Shaping a minibinder for an SCP domain-containing protein from Metallosphaera

A tyrosine sits in a loop between a strand and a helix of the target, an SCP domain-containing protein from Metallosphaera. A 74-residue minibinder gathers side chains around it and pairs its own last strand with the target's strand. All structures here are computed, and each effect reflects a model's assessment of the interface rather than a measurement.

Target sequence: MLPSEILSLVNELRRRHGVPEVRYANTGVAQYRANYMLREKLFNHYDRQGLPPFYYFAIHGNYFYSEEAIGYVQFRNYPEHMVEEAVRGIIMDMVYRDADSGWGHRDTLLDPCFNYGDVGLARDRNYVYVDVTMVSAWIQWASPPRVKDNMFHAKGKVFHMVPERVTLFRAEVSERNLEKRSYDLGEPIAMVLPEPYYVRGIETIRPKTWRMGQELELEFRLPKFQGLVSVVISGKDLRNVRWNPMTPKQVGECNLLCYPVLMQG

Starting binder: MRRFVYVKASYEDLKEVFPDLSIEALRILIENTEPYDEDDDYYYLELYAGDTPIYVRVNKEDGTVYLAFEYEIL

The two are predicted to dock like this:
């Protein structure tokens, strides 16, 4: 069984629901994640330290937003073609039998915000682990996201989207994260907004550079925090793609970047 | 909760799972095993390959056998 066959199935499901197909991206992370889960016999979005998958996505050089859906199949000395059908079956179930997870896998696989995808497969004699990583890649970077002397800078050209918001999230990095069956960005701790704008109840960081259009340039000073702080850029989707999410997602809005930084205070 | 996906299995496929049984012995076993559960369309059987439980379901209408694969998604 090839990862490309799983991606083709995801695209068939997207076609059935009237959303555009994704293209293959060699992220390095989907296969890394599948290999990690098999090696450690650890079926979780978090690693043993409590680091989330978007951390690994970014350190593999992917400066975009991503989401993963994972699964494993347990078997004995079963014929290979049946194992392959079982893996296809769990992908189908992520879309059609997903109520117990609140339909989160369905929405990850079908969200038109994702235009690229990657698949990792790792197996031994008794298990197959699969990682499907959906990628929202709408920025062509001239200067990729970088933090130097506590200053964030990024510069690029944005396609089909209008960047609108920059939010900082903080997530704890703890082995207790392994008790969770889902992952998230953590808590919003700040927004980057130029004068005179602000949002009540959250810190406002004033950017040194604020260009939020087809030409994106953003520069601001990160606050001092401990843990994993992620710079998240989100924006408006200009493509009029209709779909019906089953989770409380805002149709026509997309995350464009998640840039995590481990902060030591 | 553990979940199952069911994959259609020929008797040749089942022979690979139960290598010590002939295809005819497998047919007899499946036809005569008391189901542990049942819904409108299927009987659910627990079979054994040595000490290992093997779960199958059988379509009531046409007798098609499906092999259960335990799975989880996150």
């Amino acid at each position: 069984m090839l990862p490309s066959e799983i991606l083709s199935l995801v695209n068939e499901l997207r076609r059935r629901h009237g959303v555009p197909e994704v293209r293959y991206a060699n992220t390095g992370v989907a296969q890394y994640r599948a290999n990690y889960m098999l090696r450690e016999k650890l079926f979780n979005h978090y690693d043993r330290q409590g680091l989330p998958p978007f951390y690994y996505f970014a350190i593999h050089g992917n400066y975009f937003y991503s989401e993963e859906a994972i699964g494993y199949v347990q078997f004995r000395n079963y014929p290979e073609h049946m194992v392959e059908e079982a893996v296809r079956g769990i992908i189908m179930d992520m879309v059609y039998r997903d109520a117990d997870s609140g339909w989160g896998h369905r929405d990850t696989l079908l969200d038109p915000c994702f235009n690229y995808g990657d698949v990792g497969l790792a197996r031994d004699r008794n298990y197959v682990y699969v990682d499907v990583t959906m990628v929202s890649a709408w920025i062509q970077w001239a200067s990729p996201p970088r933090v130097k002397d506590n200053m964030f800078h990024a510069k690029g050209k944005v396609f089909h989207m209008v960047p609108e918001r920059v939010t900082l999230f903080r997530a704890e990095v703890s082995e207790r994260n392994l008790e969770k069956r889902s992952y998230d960005l953590g808590e919003p701790i700040a927004m980057v907004l130029p004068e005179p704008y602000y949002v009540r109840g959250i810190e406002t960081i004033r950017p040194k550079t604020w260009r939020m259009g087809q030409e994106l340039e953003l520069e601001f000073r990160l606050p001092k925090f401990q843990g994993l702080v992620s710079v998240v850029i989100s924006g408006k989707d200009l493509r009029n793609v209709r779909w019906n999410p089953m989770t409380p997602k805002q149709v026509g809005e997309c995350n464009l970047l998640c840039y995590p930084v481990l902060m030591q205070g | 909760m553990r979940r199952f996906v069911y994959v259609k299995a020929s008797y040749e496929d089942l022979k690979e799972v139960f290598p010590d049984l002939s295809i005819e012995a497998l047919r007899i076993l499946i036809e005569n095993t008391e189901p542990y559960d049942e819904d409108d369309d299927y009987y659910y059987l627990e079979l054994y390959a040595g000490d290992t439980p093997i779960y199958v379901r059988v379509n009531k209408e046409d007798g098609t056998v499906y092999l259960a694969f335990e799975y989880e998604i996150l």

The tyrosine is target Y78. Changed residues always belong to the binder, and the residues they touch to the target. Each variant is built from and compared with the current lead, initially the starting binder.

1. What does A68S/F69V do in the last strand? A68 grazes target Y78, while F69 nestles among V73, F75, Y78, M82, V83 and A86. Result: The pair is predicted to weaken binding greatly. The binder cannot be placed reliably, so an underfilled hydrophobic pocket is only a guess at the cause.

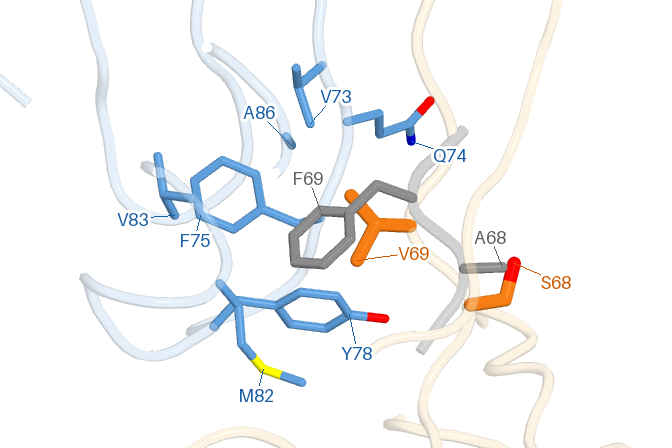
A68S/F69V near target F75, Y78 and M82, with old side chains gray, new ones orange and target residues blue. Throughout, dashed lines are the polar contacts of just the one model drawn; the discussion ignores those that don't recur across predictions.

2. How does Y71F fare? In the same strand, Y71 rests against target V73, I90 and D93 and hydrogen-bonds to D93. Result: Binding is predicted to weaken. Phenylalanine keeps V73 and I90 but loses D93, suggesting that the hydroxyl's hydrogen bond matters.

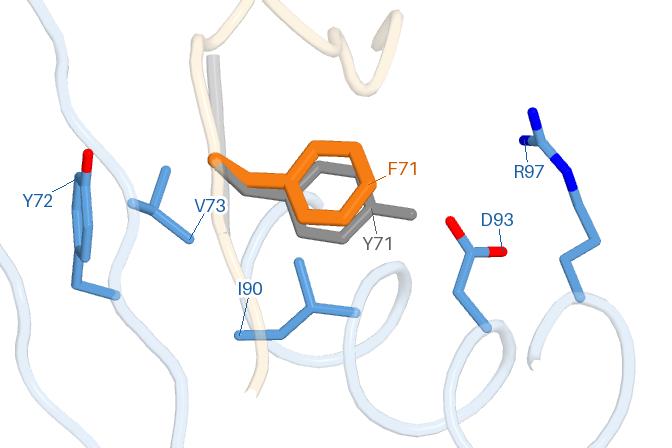
Y71F with target V73, I90 and D93.

3. What follows from E16Y/T52D? E16, in the first helix, touches target P79, and T52, in the fourth strand, touches R76. Result: This variant is predicted to strengthen binding and becomes the current lead. Y16 spreads across target N77, Y78 and P79, while D52 stays against R76. Broader loop coverage, a negative charge beside the arginine, or both may help.

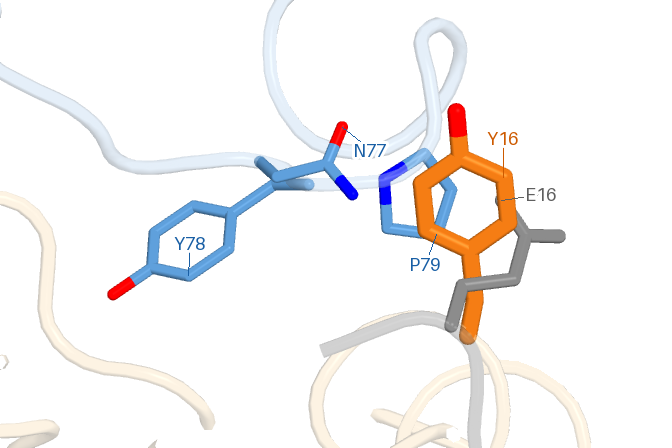
E16Y beside target N77, Y78 and P79.

4. What about R3D/V17Y? R3, in the first strand, hydrogen-bonds to the backbone of target R97 despite their like charges; V17, in the first helix, touches Y78. Result: A large weakening of binding is predicted. D3 has no lasting contact. Y17 hydrogen-bonds to Y78, but binder A9, D13 and Y16 lose M82, P79 and Y78 respectively, perhaps because the new ring crowds the helix.

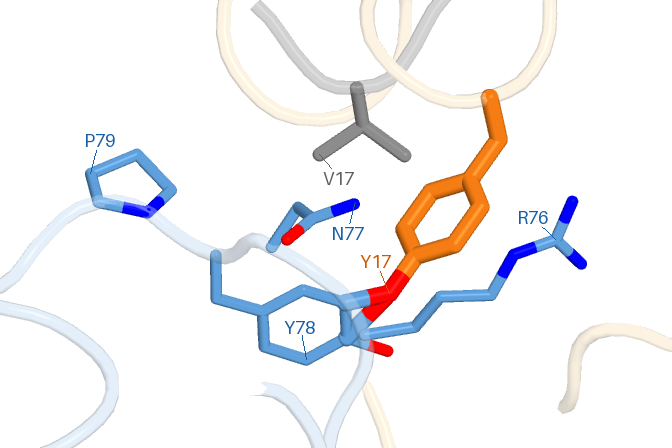
V17Y beside target Y78 and P79.

5. How does the first helix take D13N/V17L? D13 touches target P79 and M82 and hydrogen-bonds to H81; V17 meets Y78. Result: The changes are predicted to weaken binding. N13 keeps only M82, and although L17 still touches Y78, binder Y16 and I54 no longer do. Either change could loosen the fit around the loop.

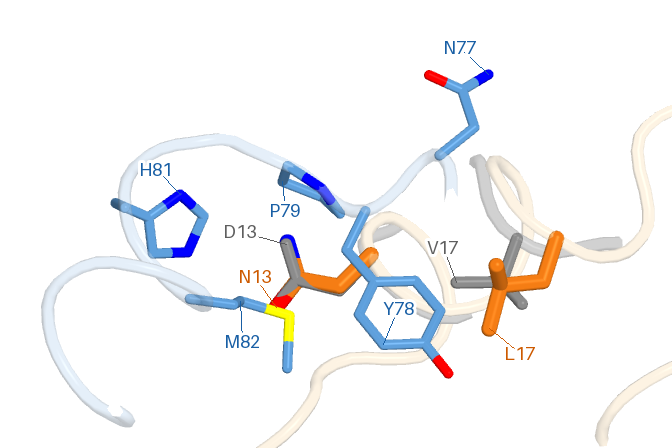
D13N/V17L with target Y78, P79, H81 and M82.

6. What happens with F69I alone? The F69 ring lies among target V73, F75, Y78, M82, V83 and A86. Result: Binding is predicted to weaken sharply. Isoleucine reaches only Y78 and A86, so being hydrophobic is apparently not enough without the ring's size and shape.

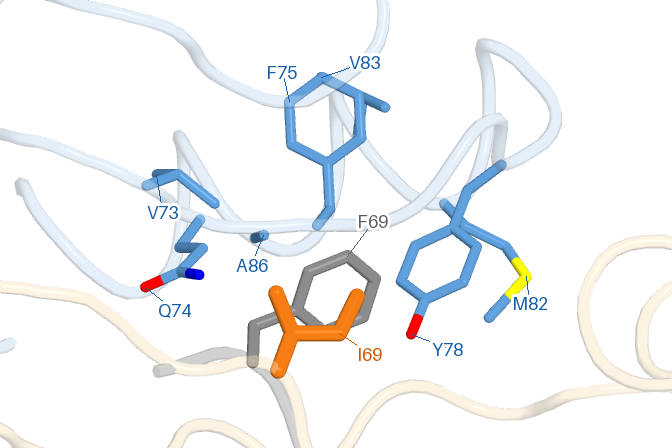
F69I among target V73, F75, Y78, M82, V83 and A86.

7. What does E70D/E72K do? E70 and E72 pair through their backbones with target Q74 and Y72. E72 also touches F43, makes a further hydrogen bond to Y72 and forms a salt bridge with R181. Result: The variant is predicted to weaken binding. Backbone pairing survives, but the extra hydrogen bond and salt bridge go. Lysine may repel R181, and aspartate generally suits strands poorly.

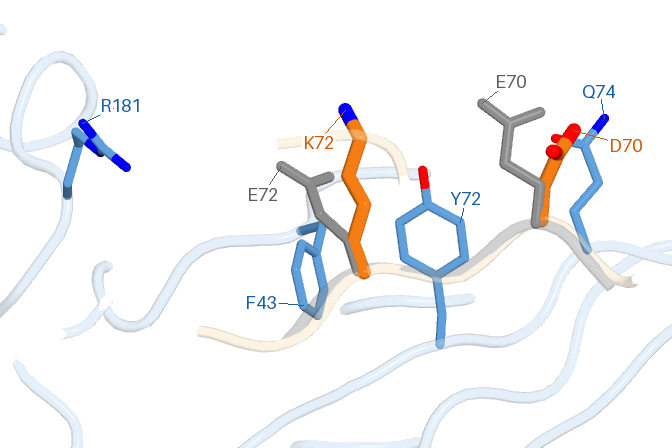
E70D/E72K with target F43, Y72, Q74 and R181.

8. How does I73F fare? Near the end of the last strand, I73 lies against target M94 and H105. Result: It is predicted to weaken binding greatly. The ring keeps those partners and adds I90 and D93, so the contacts do not explain the loss; it may simply be too bulky.

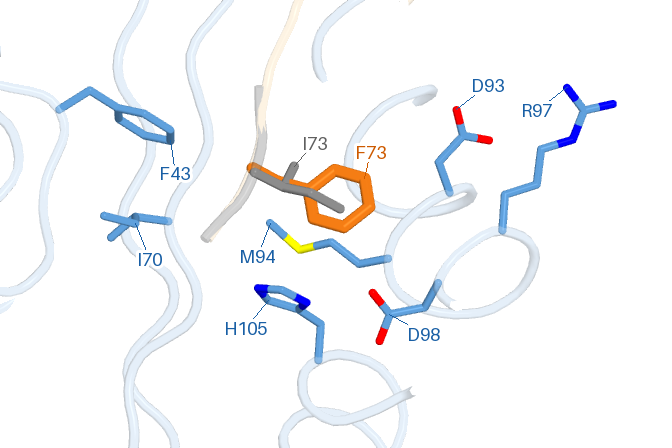
I73F near target D93, M94 and H105.

9. And I73L, replacing the same isoleucine against target M94 and H105? Result: Binding is predicted to strengthen, making this the current lead. L73 keeps M94 and trades H105 for I90. Leucine branches farther from the backbone, which probably fits this hydrophobic patch better without adding bulk.

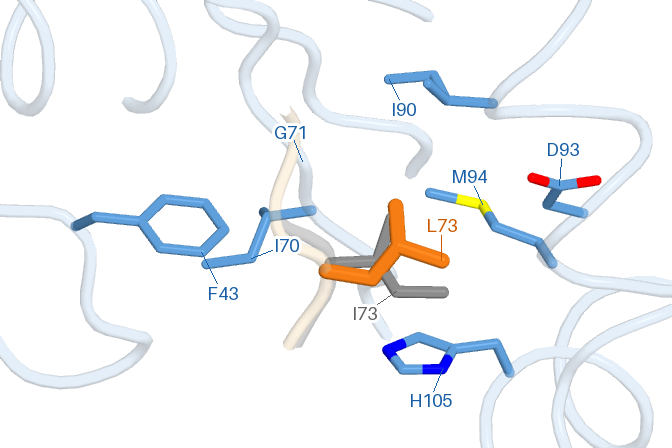
I73L near target I90, M94 and H105.

10. What comes of D13M/P53E? D13 meets target P79, H81 and M82, while P53, in the fourth strand, only brushes R76. Result: Together they are predicted to weaken binding. M13 retains just M82, E53 finds no steady partner, and binder Y16 loses N77 and Y78. The missing hydrogen bond to H81 may contribute.

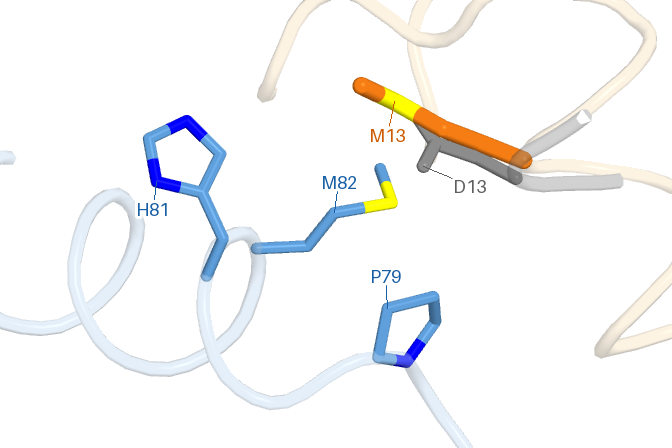
D13M with target P79, H81 and M82.

11. What about V17I/L67V? V17 touches target Y78 from the helix, and L67 touches Y78 and M82 from the last strand. Result: The pair is predicted to strengthen binding and is carried forward in the current lead. I17 adds P79, while V67 keeps both partners. A snugger fit at the loop or valine's preference for strands could be responsible.

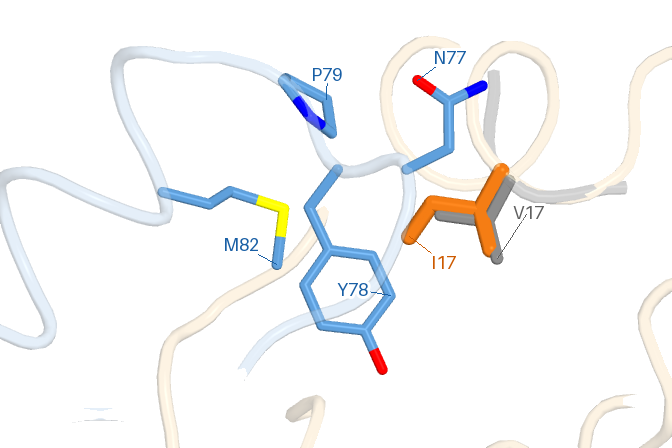
V17I beside target Y78, P79 and M82.

12. What does A9W/L74H do? A9, in a loop, touches target M82. Terminal L74 lies against F43, N44, H45, I70 and R181, its backbone hydrogen-bonded to H45, I70 and H105. Result: Predicted binding weakens greatly. W9 adds Y78, and H74 loses N44 but hydrogen-bonds to R181. Binder V7, D13 and Y16 each lose a contact, suggesting that tryptophan displaces its neighbours, though the more polar H74 may also cost.

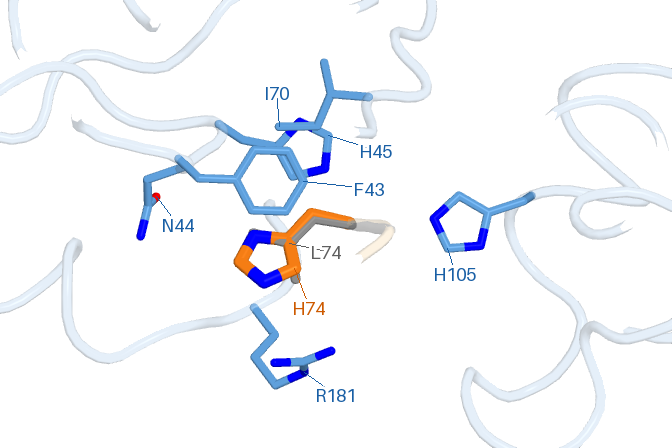
L74H among target F43, H45, I70 and R181.

13. How does D13E/E70K fare? D13 touches target P79 and M82 and hydrogen-bonds to H81; E70 pairs with the Q74 backbone. Result: This variant is predicted to weaken binding. K70 preserves the pairing, and E13 keeps P79 and M82 but loses H81. The longer acid may be misplaced for that bond, though the charge reversal could also matter.

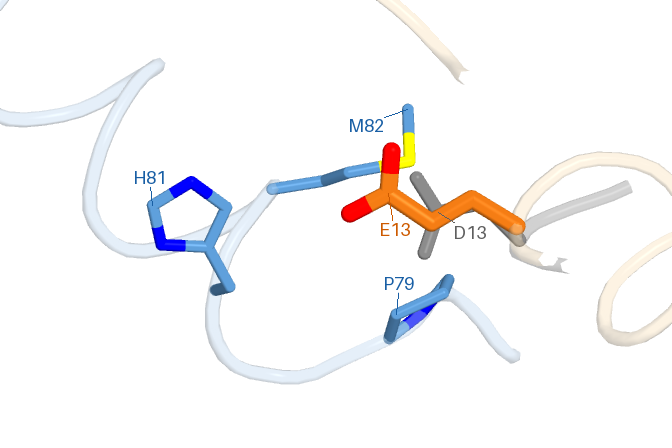
D13E with target P79, H81 and M82.

14. What follows from R3D/L73M? R3 leans on target R97 and bonds to its backbone, and L73 touches I90 and M94. Result: Binding is predicted to weaken. D3 loses hold of R97, M73 exchanges I90 for D93 and H105, and binder E72 loses its salt bridge. The lost R97 and I90 contacts are both plausible causes.

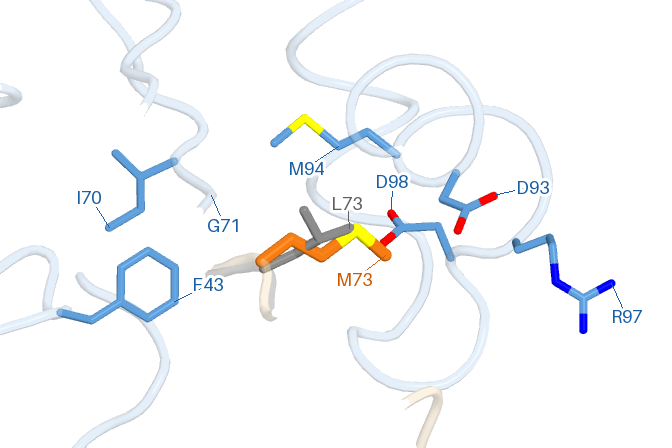
L73M near target D93, M94 and R97.

15. What happens with V7R/I54V? V7, in the first strand, lies against target M82, E85 and A86; I54, in the fourth, meets R76 and Y78. Result: The changes are predicted to weaken binding severely. Both new residues only skim the target, and binder V5 loses A86 and G89, although R3 gains a salt bridge to D93. Arginine may be too large to lie against the target helix, and valine too short to reach the loop.

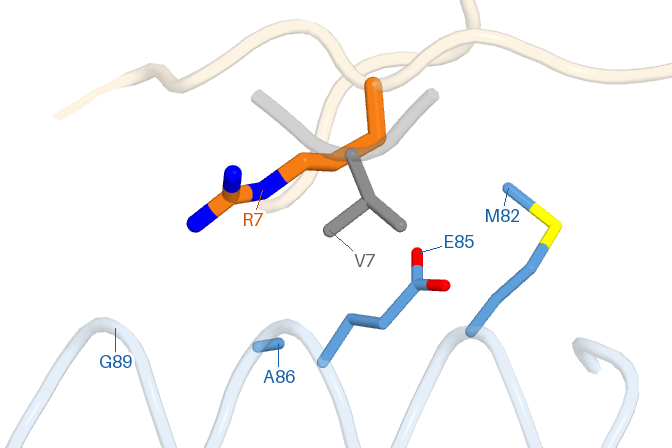
V7R beside target M82, E85, A86 and G89.

16. What about F69L/L74Q? F69 occupies the pocket beside target Y78, and L74 sits against F43, N44, H45, I70 and R181. Result: A weakening of binding is predicted. L69 misses M82 and V83. The new glutamine hydrogen-bonds to the F43 backbone but loses N44, and binder E72 loses its salt bridge. Poorer hydrophobic filling at either position is a likely reason.

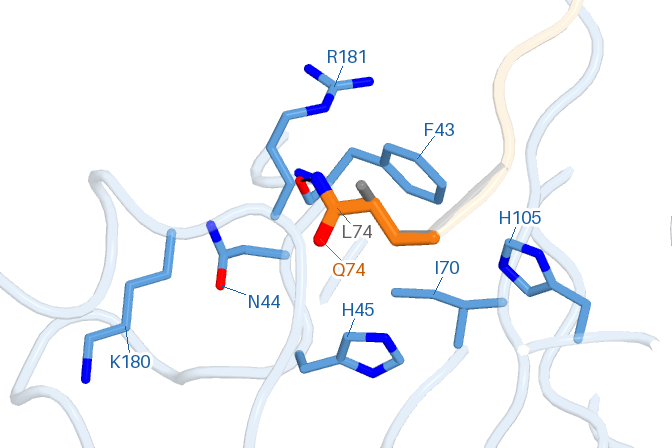
L74Q among target F43, N44, H45 and R181.

17. What does R3K/V56L do? R3 touches target R97 and bonds to its backbone; V56, in the fourth strand, has no regular target contact. Result: Predicted binding is essentially unchanged, and the current lead stays. K3 keeps the hydrogen bond and adds a salt bridge to D100, while L56 remains unengaged. Lysine seems an adequate substitute.

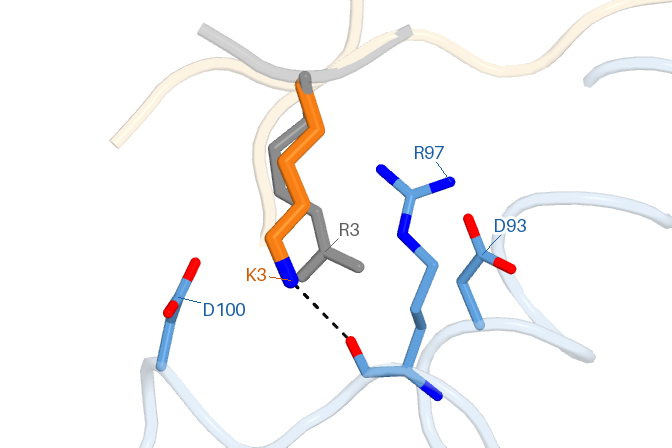
R3K with target D93, R97 and D100.

18. How does E72G fare? E72 touches target F43, bonds and pairs with Y72, and forms a salt bridge with R181. Result: Binding is predicted to stay about the same, so the change is not kept. Only the backbone pairing with Y72 remains. The side-chain contacts apparently add little overall, which suggests that variant 7 suffers from something besides the lost salt bridge.

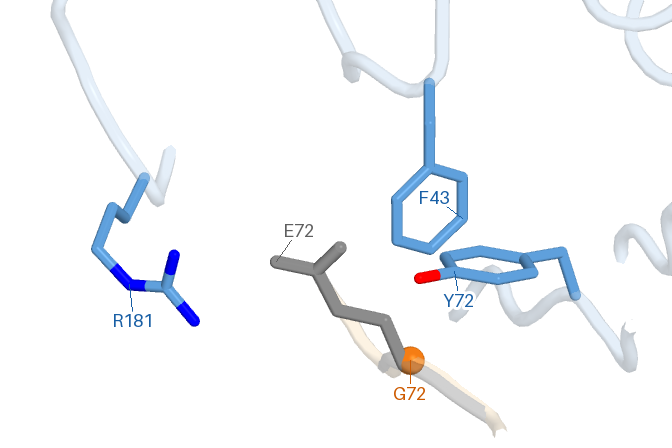
E72G with target F43, Y72 and R181.

The best design is variant 11, which carries E16Y/V17I/T52D/L67V/I73L. It is predicted to bind far more strongly than the start, and its confidently modelled interface includes a salt bridge from binder D52 to target R76.

Final binder: MRRFVYVKASYEDLKYIFPDLSIEALRILIENTEPYDEDDDYYYLELYAGDDPIYVRVNKEDGTVYVAFEYELL

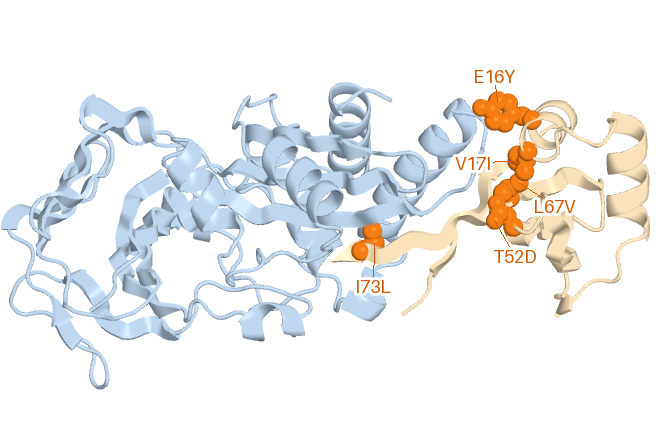
The final complex, with the target pale blue, the binder pale orange and side chains that differ from the start as orange spheres.

The predictions favor a binder strand whose backbone pairs with target I70, Y72 and Q74. Along it they prefer phenylalanine at binder position 69 to fill the pocket beside target Y78, tyrosine at 71 to bond with target D93, and leucine at 73 against target I90 and M94. Single changes support each of these choices. At binder position 72, the backbone seems to matter more than the side chain.

The remaining preferences rest on paired changes and are less certain. Around the target's loop, the predictions favor binder Y16 with D52, I17 with V67, and an aspartate at 13 to bond with target H81. They also favor keeping the binder's hydrophobic V7, I54 and L74, with arginine or lysine at 3 to reach the backbone of target R97.

They argue against a smaller side chain at binder position 69, losing the hydroxyl at 71, or phenylalanine at 73, and more tentatively against bulky residues at 7, 9 and 17 or an acid at 3. Extra contacts at one position are a poor guide, especially when neighbouring residues lose theirs.